The target is an EIIA component of a phosphoenolpyruvate-dependent sugar phosphotransferase system from Fusobacteriaceae. Its binding site combines a helical stretch of leucines and charged residues with neighboring strand and loop residues.

The target sequence is: MINIIDNKSVSKNEILKIMVSNMVENSDLISDKDIFYKEVLERENVGTTGIGMGVAIPHARTEVVKDIVVSVALLKRPVNFDSLDGEKVKIVILVGAPKGESKKYLELLSSLAKIFRDKKIRESILESTTTECLIEAIAEIG

The starting design is a 65-residue helical minibinder: QFDVDELIFLGSAAVMRGGSPEGRRIERLLEEGLRRAETEAELEAYMRRHAAEFVRLIRRVRASQ

The predicted pose of the binder on its target:
């Protein structure tokens, strides 16, 4: 699932709540929304998933997720994730993964790293003004 | 001190920052793990065997500007 979030002055936790709700509404891979949301927050509280360059990868490995599911959101306004480089976040990649599938998890994260390492890809995503443009920018990756 | 999934996340985050020998080394280590390990147990053993190197490299990437 890929979308643009028109956020006002919402916090990191409110962005995550919106993204979890959207993911659950658009997939049958998550059996319990409240548990998934709780576990995403718990992981984020251990240490920021704001990796730098305006990107965050909030995630949870949990029994309520049946298979790997990924959502990408472009935020209209930057949000503080306490990122490693001090930058606020505009690109959020929410990942749900079942326990015991670390190889699939590594495959996903390795692919995301190769994609989002490219500054031109990040800039194309950031320039998107509609969901259709955002989908096209991400589809050109691969 | 890190579990396998945390090493995978932190290593991938370091790779995403790009542009350093340490990041390239992490990328090669993760690719080797994907190639070698056919089962979850094999991947876990691989990550644990290399855990100290992953931690050292990740810390170096985090310390750089």
């Amino acid at each position: 699932m890929i979308n643009i979030i028109d956020n006002k002055s919402v916090s990191k936790n409110e962005i995550l709540k919106i993204m979890v709700s959207n993911m659950v509404e658009n997939s049958d891979l998550i059996s319990d929304k409240d548990i998934f949301y709780k576990e995403v927050l718990e992981r984020e509280n251990v240490g920021t998933t704001g990796i730098g360059m305006g990107v965050a990868i909030p995630h949870a490995r949990t029994e309520v997720v049946k298979d790997i599911v990924v959502s990408v959101a472009l935020l209209k306004r930057p949000v503080n994730f306490d990122s490693l480089d001090g930058e606020k976040v505009k690109i959020v990649i929410l990942v749900g993964a079942p326990k015991g599938e670390s190889k699939k998890y590594l495959e996903l994260l390795s692919s995301l790293a190769k994609i989002f390492r490219d500054k031109k890809i990040r800039e194309s995503i950031l320039e998107s003004t509609t969901t259709e443009c955002l989908i096209e920018a991400i589809a050109e990756i691969g | 001190q890190f579990d396998v999934d945390e090493l995978i996340f932190l290593g991938s985050a370091a790779v995403m920052r790009g542009g350093s020998p340490e990041g390239r080394r992490i990328e090669r280590l993760l690719e080797e793990g994907l190639r070698r390990a056919e089962t979850e147990a094999e991947l876990e053993a691989y990550m644990r065997r290399h855990a100290a190197e992953f931690v050292r490299l990740i810390r170096r990437v985090r310390a750089s500007q």

All structures and binding outcomes here are computer predictions, not measurements. Each mutant alters the binder and is compared with its parent, the best design so far.

## Mutant 1: F9T and A37Y

The binder's Phe9 rests against the target's Thr49, His59 and Leu109, while Ala37, in a loop, makes a backbone hydrogen bond to target Lys103. Which way does affinity move with F9T and A37Y? Downward, by prediction. No reliable bound structure emerges, and neither mutation can be blamed alone.

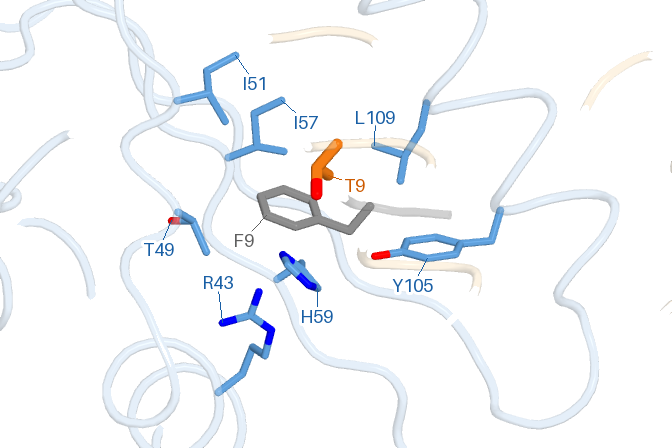
F9T laid onto the parent's pose, with the old side chain gray, the new one orange, and target residues including Thr49, His59 and Leu109 blue. The close-ups each come from a single predicted structure, whose polar contacts are dashed; a bond that most other predictions lack is treated as absent in the text.

## Mutant 2: E6W and R17W

On the binder's first helix, Glu6 forms a salt bridge with target Arg43, and Arg17 grazes target Ile51 and Met53. Are E6W and R17W together deleterious? Yes, predicted binding falls sharply. The placement is uncertain, but the lost charge pair or the tryptophans' bulk could be responsible.

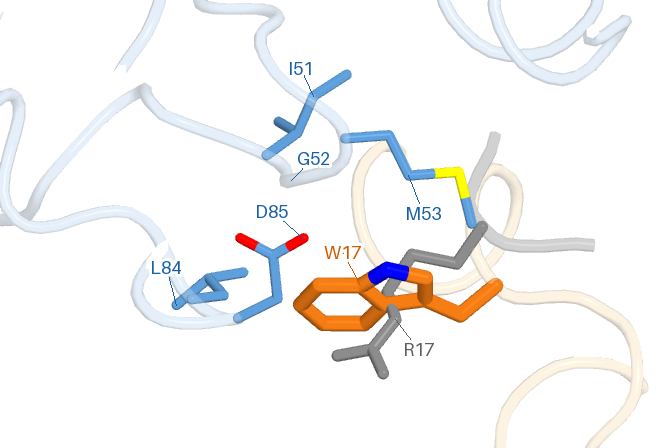
R17W beside target Ile51, Met53 and Leu84.

## Mutant 3: D5N

The binder's Asp5 makes a salt bridge to target Arg61 and a hydrogen bond to target Ser102. What happens to binding with D5N? It likely goes down. Asparagine manages only a hydrogen bond to Arg61. It is similar in size but neutral, which suggests that the negative charge matters.

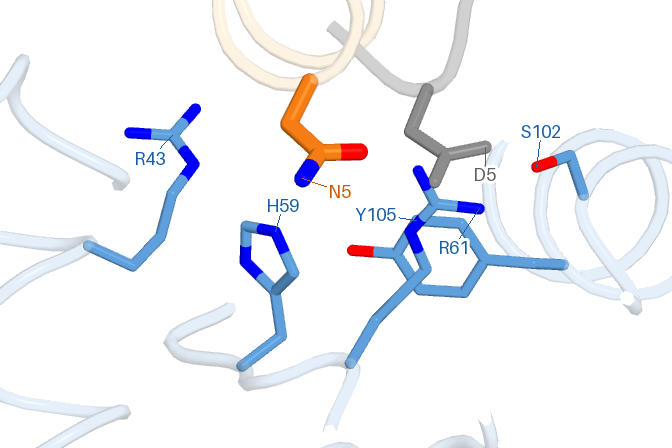
D5N with target Arg61 and Ser102.

## Mutant 4: I8V

Ile8, on the binder's first helix, nestles against the target's Ser102, Tyr105 and Leu106. Is it true that I8V binds about as well as the parent? No, it is predicted to bind far worse. No dependable pose emerges, but valine is one carbon smaller and may underfill this largely hydrophobic patch.

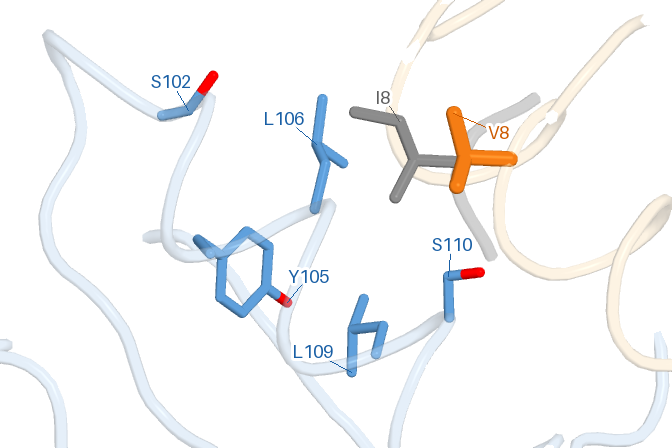
I8V facing target Ser102, Tyr105 and Leu106.

## Mutant 5: E6A

E6A trims away the binder carboxylate that pairs with target Arg43. Which direction does affinity take? Steeply downward, in the prediction, with no convincing bound arrangement. Both mutants lacking Glu6 fare badly, suggesting that this parent relies on the salt bridge.

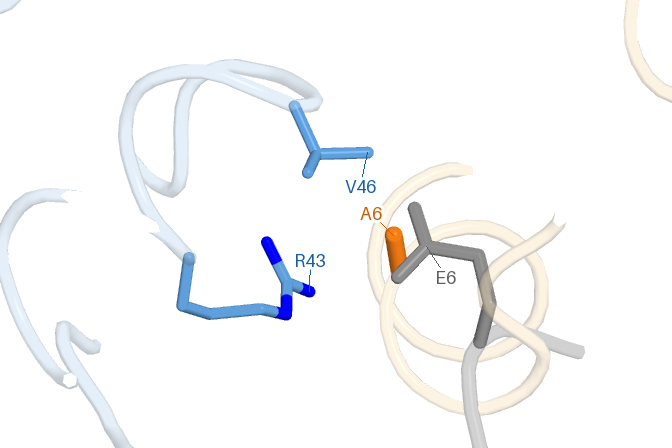
E6A near target Arg43 and Val46.

## Mutant 6: L34K

Leu34, on the binder's second helix, touches target Leu106 and Glu107 and makes a backbone hydrogen bond to target Lys103. Does L34K harm binding? No, it is predicted to help, and this mutant becomes the parent.

Lys34 keeps the packing but loses the hydrogen bond. Elsewhere, binder Ile8 gains contact with target Leu109, and binder Glu40 with target Lys103. Lysine may fit because its carbon chain can pack while its charge complements Glu107.

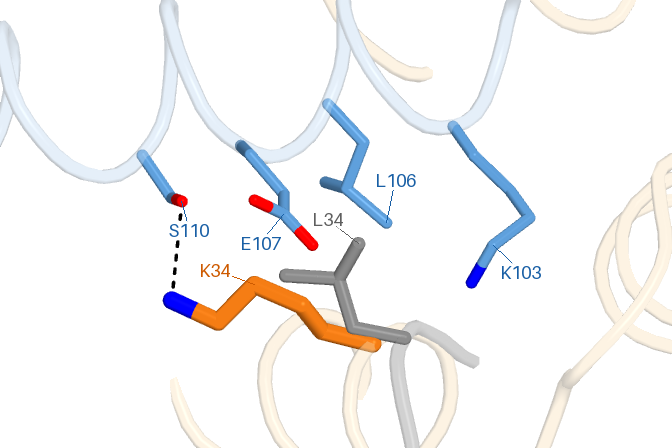
L34K alongside target Lys103, Leu106 and Glu107.

## Mutant 7: A37S and E40D

The binder's Ala37 backbone bonds to target Lys103. Glu40, on the third helix, lies against target Glu101, Ser102 and Lys103, hydrogen bonding to the backbone of the last two. What do A37S and E40D do to binding? It likely goes up, and both mutations carry forward.

Ser37 retains its backbone bond, while Asp40 keeps the Glu101 contact and the Lys103 hydrogen bond. Target Ser102 now bonds to binder Glu44 instead of Asp5. The shorter acid may let the third helix settle differently, though the mutations' effects cannot be separated.

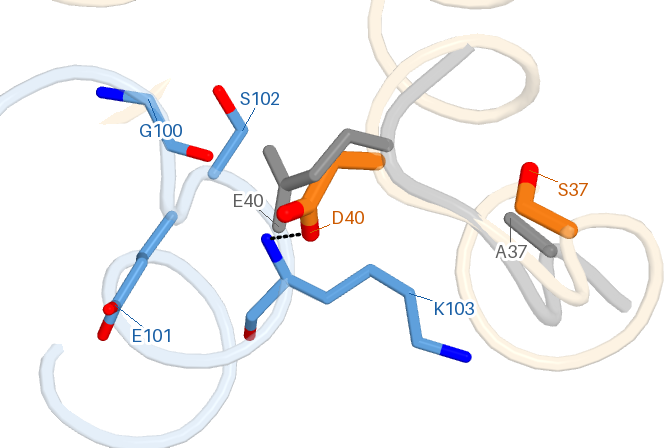
E40D and A37S by target Glu101, Ser102 and Lys103.

## Mutant 8: E27D and L43E

The binder's Glu27 pairs with target Arg117, and its Leu43 sits against target Ser102, Lys103 and Leu106. Do E27D and L43E leave binding about equal to the parent's? No, predicted binding is far worse, and the pose is unresolved. Aspartate may fall short of Arg117, or burying a charge at position 43 may be costly.

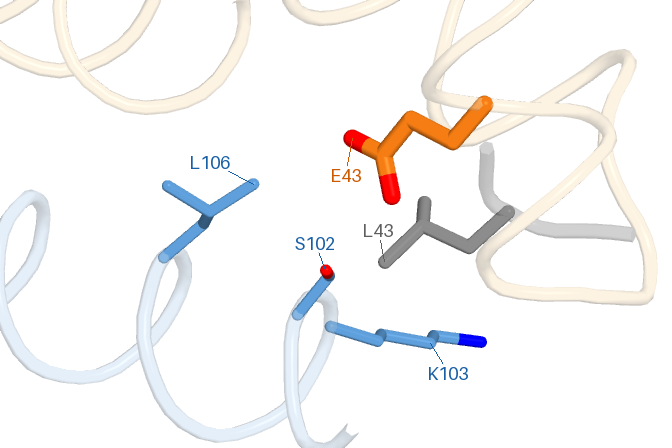
L43E with target Ser102, Lys103 and Leu106.

## Mutant 9: I8M and K34L

In the parent, Ile8 contacts target Tyr105 and Leu106, while Lys34 touches Leu106 and sits near the like charge of target Lys114. Where does affinity go with I8M and K34L? Upward, by prediction, making this the new parent.

Met8 keeps those contacts and adds target Ser102, and Leu34 meets target Leu106 and Glu107. Methionine's reach, relief of charge repulsion, or both could explain the gain. Since lysine beat leucine earlier, the reversal is not necessarily helpful by itself.

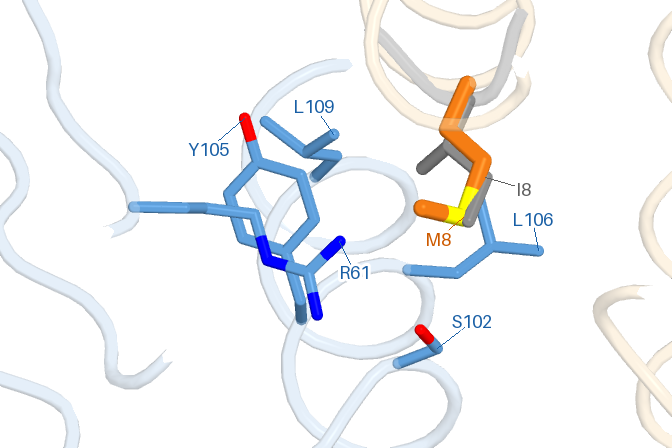
I8M among target Ser102, Tyr105 and Leu106.

## Mutant 10: F9G

The binder's Phe9 now leans on target Thr49, Ile57 and His59. Is F9G, which removes the whole side chain, deleterious? No, it is computed to be advantageous, and it is kept.

Gly9 has no lasting target contact, but the binder shifts. Its Asp5 gains a salt bridge to target Lys99, Met8 reaches target Arg61, and Ser12 hydrogen bonds to target Arg43. Losses include the bridge between binder Glu6 and Arg43. Removing the ring may allow a better overall seating. The earlier threonine here came with another mutation and a different parent, so it is not directly comparable.

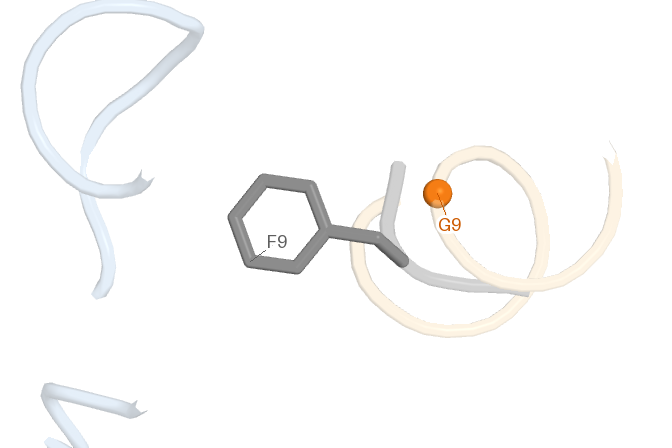
F9G, with the old binder laid onto the new pose.

## Mutant 11: S12K

The binder's Ser12 hydrogen bonds to target Arg43 and His59. What becomes of binding with S12K? It likely drops a long way. There is no trustworthy pose, but a long, positive lysine probably suits this spot beside an arginine poorly.

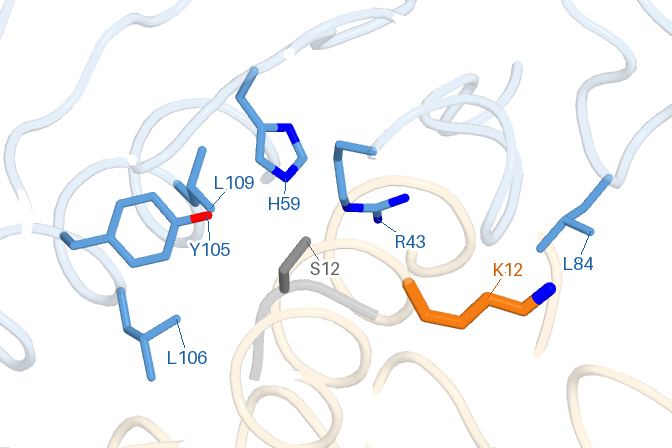
S12K laid onto the parent's pose, near target Arg43 and His59.

## Mutant 12: G11L and S12M

Binder Gly11 just brushes target Leu106, next to Ser12 and its hydrogen bonds. Does a mutant with G11L and S12M bind about like its parent? No, it is expected to bind much more weakly, and its placement is unclear. Methionine cannot replace serine's hydroxyl, and either larger side chain might crowd the interface.

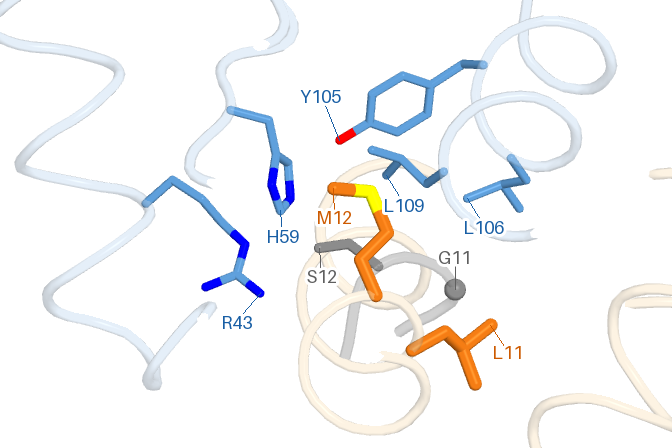
S12M and G11L laid onto the parent's pose, with target Arg43, His59 and Leu106.

## Mutant 13: L30H

Leu30, on the binder's second helix, has only glancing contact with target Leu106. Which way does L30H move affinity? Far downward, according to the prediction.

His30 presses against Leu106 and the binder repositions. Its Phe2 and Glu6 pick up target Val46, but Met8 loses target Arg61 and Ser102, and Ser12 loses target Arg43. The polar ring may upset the packing that positions the first helix.

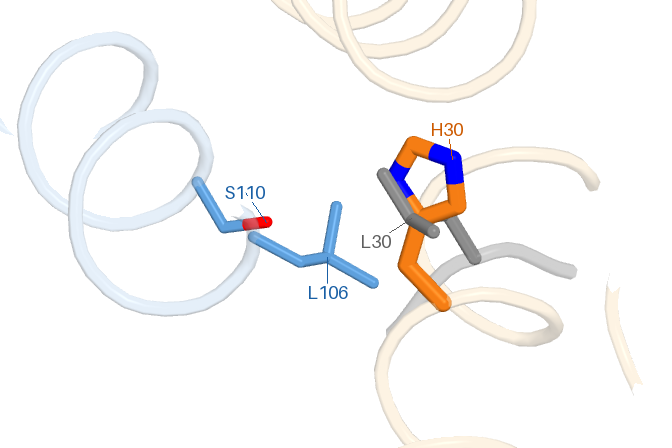
L30H next to target Leu106 and Ser110.

## Mutant 14: E38I and D40L

The binder's loop residue Glu38 skims target Lys103. Its Asp40 touches target Glu101 and Ser102 and hydrogen bonds to the backbone of Ser102 and Lys103. Are E38I and D40L harmful? Yes, severely so in the prediction, with no clear pose. Leucine cannot make aspartate's hydrogen bonds, a plausible cause, although E38I may contribute.

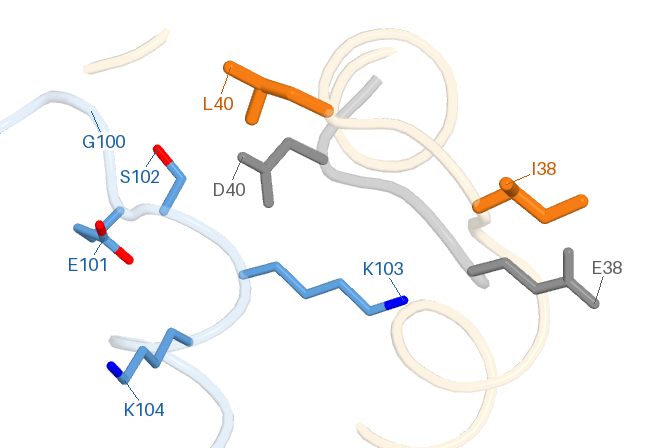
D40L and E38I around target Glu101, Ser102 and Lys103.

## Mutant 15: I26V and E38R

Binder Ile26 has no persistent target contact, and Glu38 only just reaches target Lys103. What happens to binding with I26V and E38R? It likely stays put, and the parent is retained.

Both new residues remain peripheral. Target Arg117 trades backbone hydrogen bonds with binder Met16 and Gly18 for a salt bridge with Glu27, and binder Met47 meets target Leu106. These changes may roughly cancel.

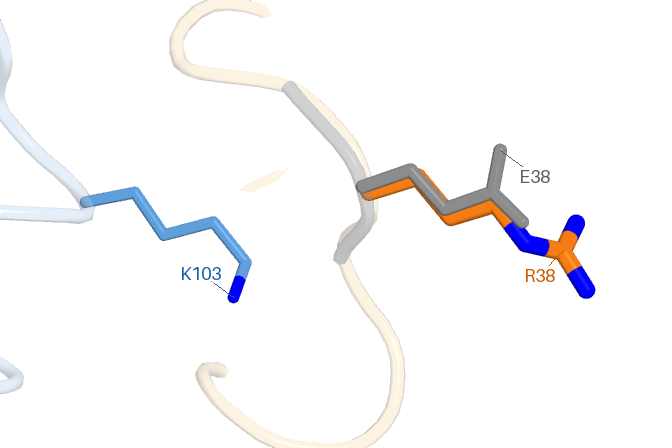
E38R near target Lys103.

## Mutant 16: L43E

The binder's Leu43 lies against target Ser102 and Lys103. Is it true that L43E alone binds about as well as the parent? No, it is predicted to bind far worse, with no reliable pose. This position appears to need nonpolar packing, and L43E could account for the earlier loss alongside E27D.

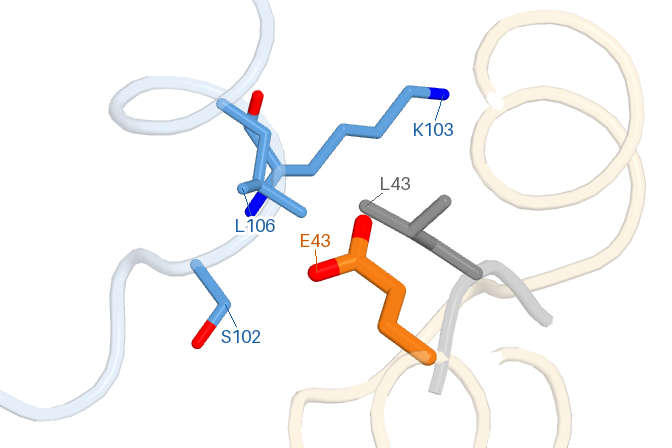
L43E beside target Ser102, Lys103 and Leu106.

## What the target wants

The best design is mutant 10, which carries I8M, F9G, A37S and E40D and is predicted to bind far better than the start, with a confidently modelled interface. Its sequence is: QFDVDELMGLGSAAVMRGGSPEGRRIERLLEEGLRRSETDAELEAYMRRHAAEFVRLIRRVRASQ

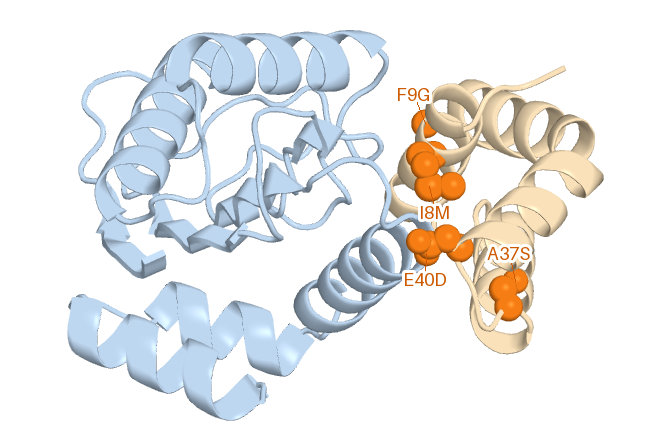
The final complex, with the target pale blue, the binder pale orange and side chains that differ from the start as orange spheres.

On the binder's first helix, the predictions favor an acid at position 5 for target Arg61 and Lys99, and a long hydrophobic side chain at 8 for target Tyr105 and Leu106. They also favor glycine at 9 and a small hydrogen bonding residue at 12 for target Arg43 and His59. Binder Glu6 matters before the pose shifts, but is untested afterward.

On the other helices, they favor leucines at 30 and 43, and aspartate at 40, introduced together with Ser37, to grip the target backbone at Ser102 and Lys103. Position 34 accommodates leucine or lysine. Binder Val15, Met16 and Glu31 also make contacts, though no mutant tests them.

The predictions argue against neutralizing position 5, shrinking 8, adding bulk around 11 and 12, or putting histidine at 30 or glutamate at 43. A nonpolar residue at 40 is probably also best avoided.